How does a binder cover an oily patch that is bordered by charge? This site on a DUF892 family protein from Halomonas mixes leucines, alanines and a proline with arginines and acidic residues, spread over helices and loops. A nanobody must shield the nonpolar surface from water while leaving the charged groups either solvated or suitably paired.

The target sequence is: MTKTEMPMPACPPEMHARPSPADQPLSLTYDHESREMERYRGLALSFLPTRPHVSRLMATLGIECEQRLGALETLAEQLQRRHCLPVTLARRRVLAEQYRLHLFISDDAMASQTLSYALAFAQHSLQFSELMARHCQLTRLDALLARFVDGKRHECRLLEEVRDQTQRAAVGT

The starting nanobody is: QLQLVESGGGLVQAGGSMRLSCAASRNIINYLMGWHRQAPGKQRELVAKIDGDITGYADSVKGRFTISRDNTKNTVYLQMNSLKVEDTAVYYCAARDISTADAYWGQGTQVTVSS

All structures and binding effects here are computed rather than measured, and may be mistaken. Residues are numbered sequentially along each chain, without an antibody numbering scheme. Each candidate carries substitutions in the nanobody and is compared with the reference, the best design so far, from which it is made.

What happens to target engagement when CDR3 takes two substitutions, alanine 101 to proline and aspartate 102 to glutamine? It is predicted to become much weaker. In the reference, Ala101 rests against target Arg56 and Ala59 and hydrogen-bonds to Arg56 through its backbone, while Asp102 forms a salt bridge with the same arginine. The candidate cannot be placed reliably on the target. Stiffening the loop and removing its negative charge could both contribute.

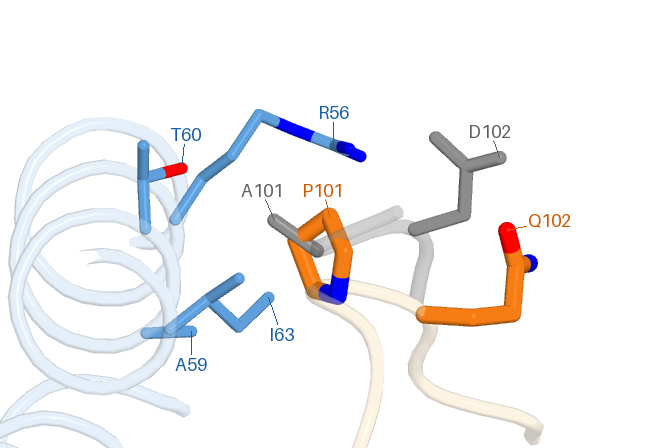
Alanine 101 to proline and aspartate 102 to glutamine near target Arg56 and Ala59, with old side chains gray, new ones orange and target residues blue. Dashes in these pictures mark polar contacts in a single prediction; some don't hold up in repeat predictions, and the text doesn't count them.

Is alanine 103 to lysine likely to strengthen binding? No, it is expected to weaken it greatly. Ala103 in CDR3 lies against target Leu48, and with lysine there, no dependable bound arrangement emerges. A long, charged side chain probably fits poorly where a methyl group meets a nonpolar surface.

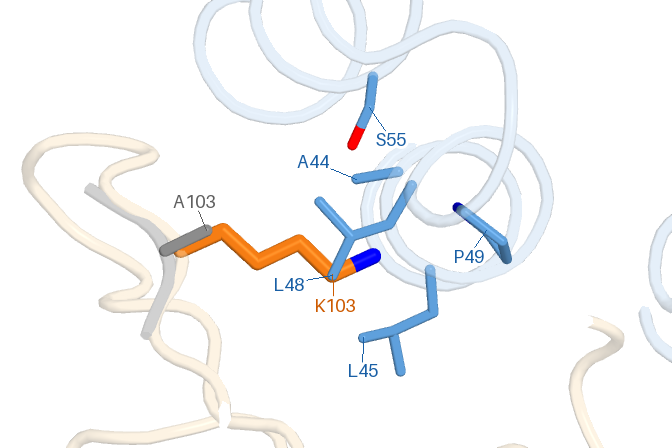
Alanine 103 to lysine, laid onto the reference pose, with target Leu45, Leu48 and Pro49.

Could you tell me whether alanine 101 to proline, on its own, loses or gains affinity? It loses a great deal of predicted affinity. Alanine's contacts with target Arg56 and Ala59 give way to an uncertain placement of the whole binder. Proline is thus enough to do the damage with binder Asp102 intact, perhaps because its ring restricts the shape of CDR3.

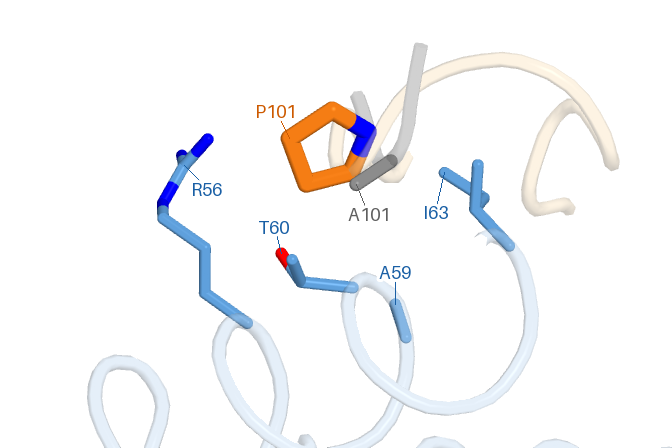
Alanine 101 to proline beside target Arg56, Ala59, Thr60 and Ile63.

What does isoleucine 54 to arginine, in CDR2, do to engagement? Engagement is predicted to weaken. Ile54 leans on target Glu38. Arginine keeps that contact, adds a salt bridge to it and hydrogen-bonds to the backbone of target Arg92. These contacts look favorable and do not explain the loss, though immobilizing and dehydrating an arginine can cost more than its bonds repay.

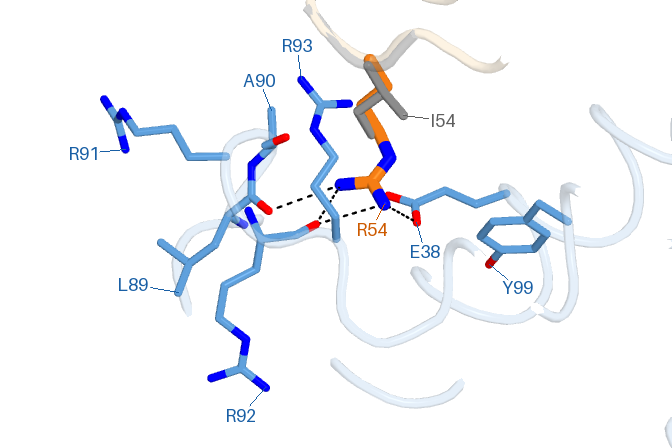
Isoleucine 54 to arginine with target Glu38, Arg92 and their neighbors.

Is arginine 96 to phenylalanine likely to tighten binding? No, the prediction is weaker binding. Arg96 in CDR3 hydrogen-bonds to target Ser55 and lies along Ser55 and Ala59. Phenylalanine keeps target Ala59 and reaches Ala44, but gives up Ser55. Its rigid ring may fit too poorly to make up for the lost polar contact.

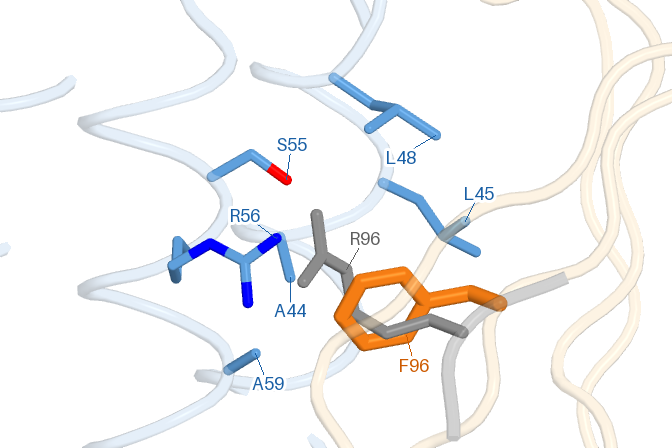
Arginine 96 to phenylalanine with target Ala44, Ser55 and Ala59.

Does a candidate combining isoleucine 98 to leucine with alanine 101 to serine lose or gain affinity? Its computed affinity falls sharply. In the reference, these CDR3 residues both touch the target, Ile98 at Arg41 and Ala101 at Arg56 and Ala59. Although the substitutions look mild, the candidate finds no convincing position, and the blame cannot be assigned to either alone.

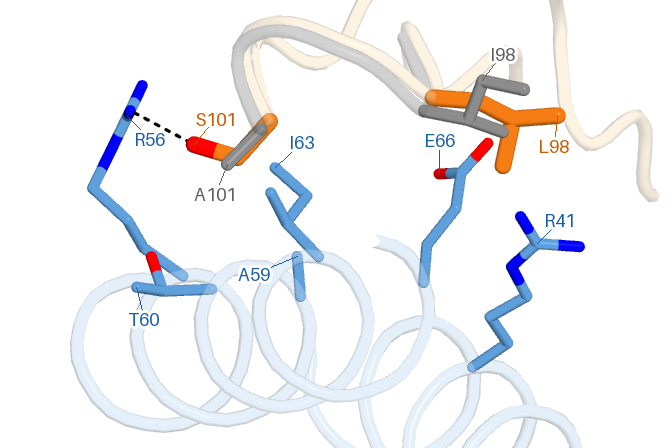
Isoleucine 98 to leucine and alanine 101 to serine with target Arg41, Arg56 and Ala59.

How does engagement respond to isoleucine 98 to phenylalanine together with threonine 100 to serine? It is expected to be much weaker. Phenylalanine still meets target Arg41. Thr100, also in CDR3, only grazes target Arg56 and Ile63, and serine grazes just Ile63. Meanwhile, binder Leu32 loses its contact with Arg41. The ring may disturb packing around that arginine, although its effect is not isolated.

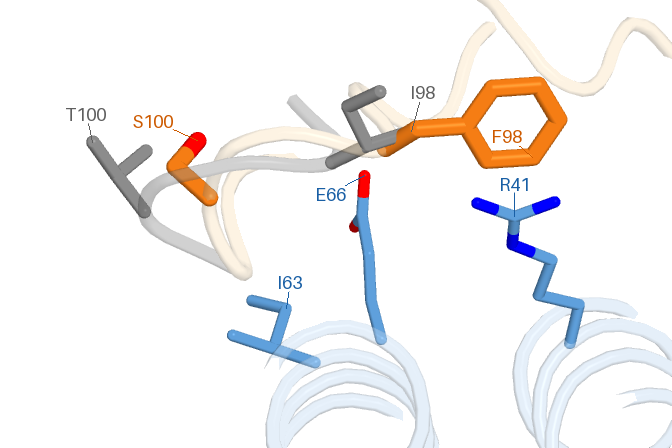
Isoleucine 98 to phenylalanine and threonine 100 to serine with target Arg41, Ile63 and Glu66.

Is isoleucine 98 to lysine likely to strengthen binding? Yes, stronger binding is predicted, and this candidate becomes the reference. Like isoleucine, lysine lies against target Arg41, but it also brings a positive charge close to that positive side chain. The contacts do not account for the gain. Possibly the flexible chain preserves packing while its charged tip stays in water.

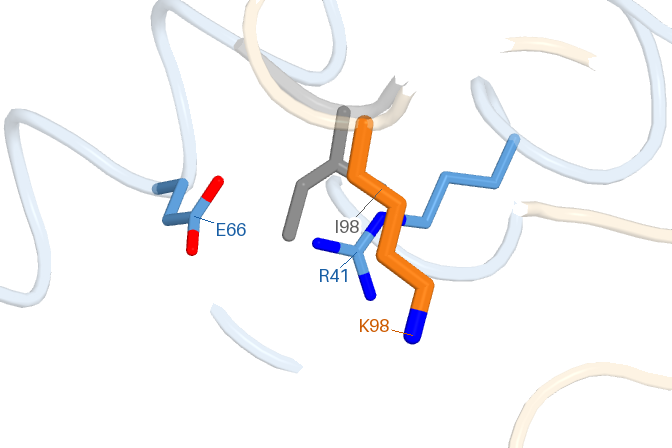
Isoleucine 98 to lysine with target Arg41 and Glu66.

With binder Lys98 in place, would you say alanine 101 to proline loses or gains affinity? It loses predicted affinity. Here Ala101 touches target Ala59, whereas proline touches Arg56. Binder Leu46 gains contact with target Leu103, but binder His36 loses its hydrogen bond to the backbone of target Leu45, and binder Arg96 stops packing against target Ser55. Proline's influence seems to spread well beyond its own position.

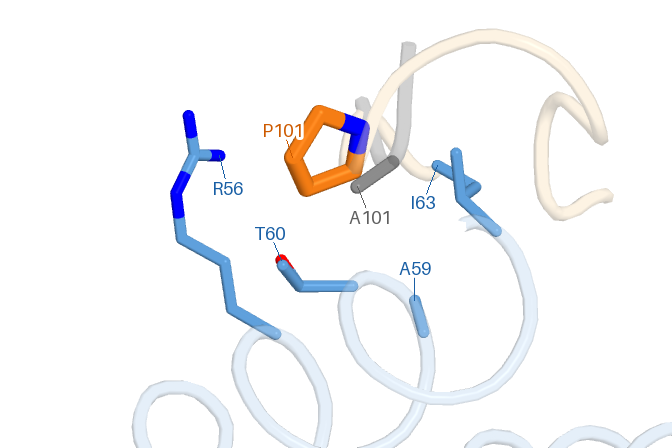
Alanine 101 to proline in the Lys98 nanobody, with target Arg56 and Ala59.

What consequence does methionine 33 to tryptophan have for engagement? Essentially none is predicted, so the reference keeps methionine. Either side chain at this CDR1 position only brushes target Leu45, which suggests that the extra bulk finds little to bind. The hydrogen bond from binder His36 to that leucine's backbone disappears without an evident penalty.

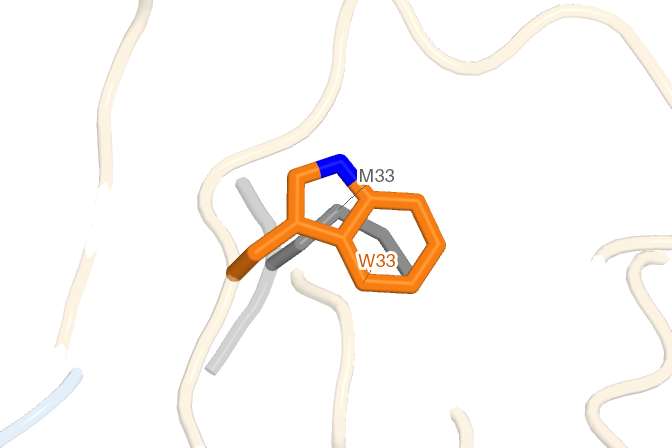
Methionine 33 to tryptophan, with no target residue near enough to be drawn.

Are arginine 96 to leucine and serine 99 to arginine together likely to strengthen binding? Yes, modelled binding improves, and both pass into the new reference. Leu96 trades arginine's contacts with target Ser55 and Ala59 for nonpolar ones with Ala44 and Leu45, and binder Leu46 picks up target Leu103. Position 99, also in CDR3, only skims target Ile63 before and after. Hydrophobic packing at 96 is a plausible cause, but the substitutions are not tested separately.

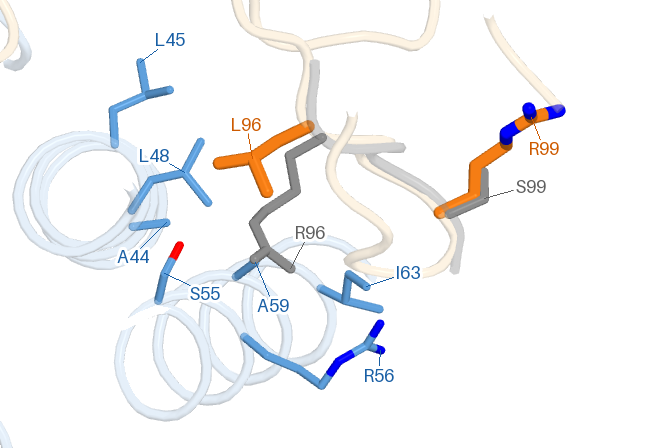
Arginine 96 to leucine and serine 99 to arginine with target Ala44, Leu45, Ser55 and Ile63.

Could you tell me whether isoleucine 54 to leucine loses or gains affinity? Neither, by prediction, and isoleucine stays. In this reference, Ile54 sits against target Leu89, Arg92 and Arg93. Leucine retains the arginines but leaves Leu89, while binder Leu96 gains target Ala59. This CDR2 position appears to accept either of these similarly sized nonpolar side chains.

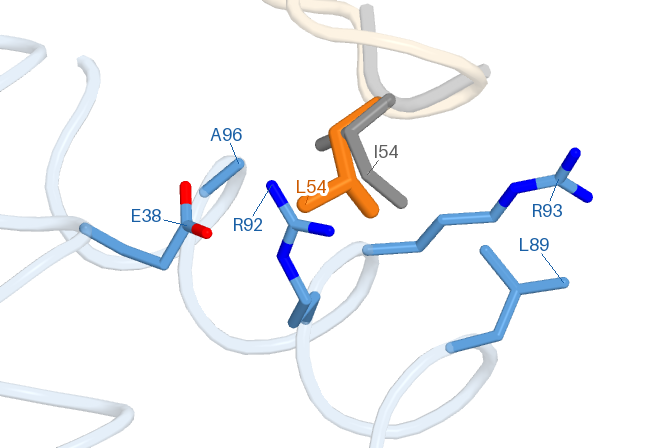
Isoleucine 54 to leucine with target Leu89, Arg92 and Arg93.

What follows for engagement from leucine 96 to tyrosine plus arginine 99 to tyrosine? Weaker engagement is expected, and the binder sits differently on the target. Tyr96 leaves target Ala44 and Leu45 for Leu48 and Pro49, hydrogen-bonding to the proline's backbone. Tyr99 makes no lasting contact, where arginine brushed target Ile63. As with phenylalanine, a ring may be awkward at 96, though the paired substitution and altered pose leave this uncertain.

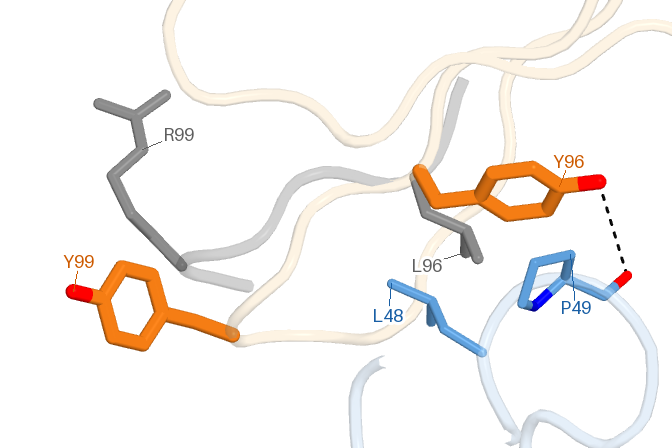
Leucine 96 to tyrosine and arginine 99 to tyrosine, with the old binder laid onto the new pose beside target Leu48 and Pro49.

Are lysine 98 to proline and alanine 101 to proline likely to improve binding? No, they are predicted to weaken it. Pro98 only skims target Arg41, Ile63 and Glu66, giving up lysine's packing against Arg41, and Pro101 keeps target Arg56 but loses Ala59. The backbone of binder Thr100 also loses its hydrogen bond to Arg56. In return, the backbone of binder Asn30 bonds to Arg41, binder His36 meets target Leu45, and binder Asp51 escapes the like charge of target Glu38. Those gains apparently cannot offset a more constrained CDR3.

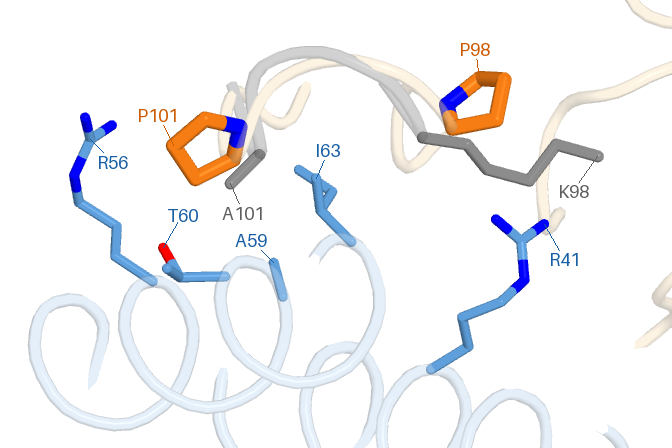
Lysine 98 to proline and alanine 101 to proline with target Arg41, Arg56 and Ala59.

Does leucine 96 to isoleucine lose or gain affinity against the reference? It gains predicted affinity and is carried forward. Isoleucine keeps leucine's contacts with target Ala44 and Leu45 and also reaches Leu48. The side chains are isomers, so the benefit probably comes from shape, with branching nearer the backbone fitting this nonpolar patch more closely.

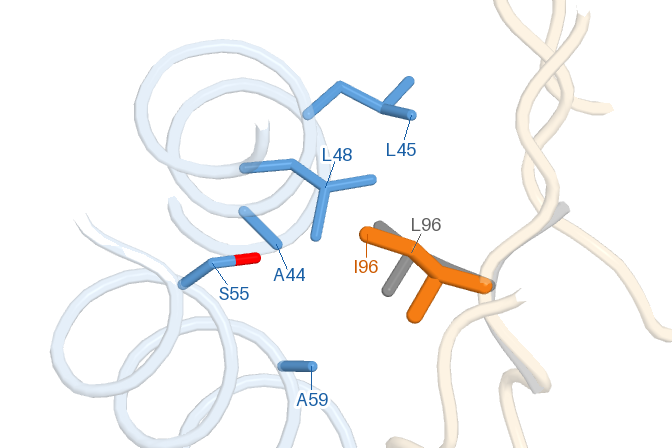
Leucine 96 to isoleucine with target Ala44, Leu45 and Leu48.

Which design comes out best overall? It is this last candidate, which is predicted to bind far better than the start and has a confidently modelled interface. Its net substitutions are arginine 96 to isoleucine, isoleucine 98 to lysine and serine 99 to arginine.

Its sequence is: QLQLVESGGGLVQAGGSMRLSCAASRNIINYLMGWHRQAPGKQRELVAKIDGDITGYADSVKGRFTISRDNTKNTVYLQMNSLKVEDTAVYYCAAIDKRTADAYWGQGTQVTVSS

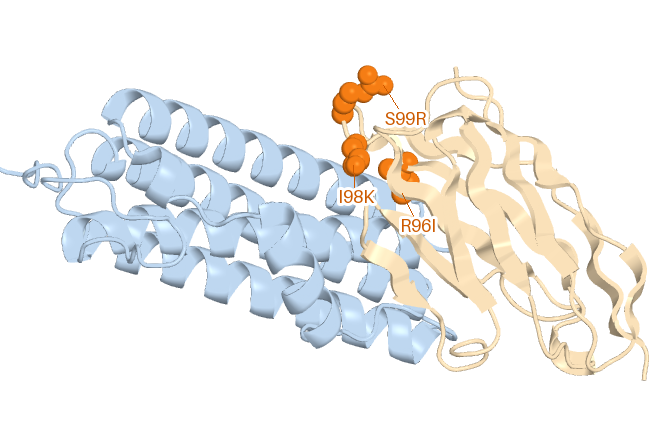
The whole final complex, with the target pale blue, the binder pale orange and the side chains that differ from the start as orange spheres.

What, then, does this target want from a binder? The predictions favor close nonpolar cover of target Ala44, Leu45, Leu48 and Pro49, supplied by binder Ile96 with Leu32, Ala103 and the framework residues Leu46 and Trp105. Polar contacts accompany that cover: binder Asp51 pairs with target Arg41, binder Asp102 pairs with target Arg56, and binder His36 and Gln43 hydrogen-bond to the target's Leu45 backbone and Asp108, respectively.

Within CDR3, the predictions favor a branched aliphatic side chain at 96, especially isoleucine, lysine at 98 despite the neighboring positive charge, and small alanines at 101 and 103. Binder Arg99 is retained without proof of a benefit of its own, while position 54 takes isoleucine or leucine. They disfavor proline at 101, lysine at 103 and arginine at 54, and every candidate with an aromatic ring at 96 or 98 is predicted to bind less well than its reference.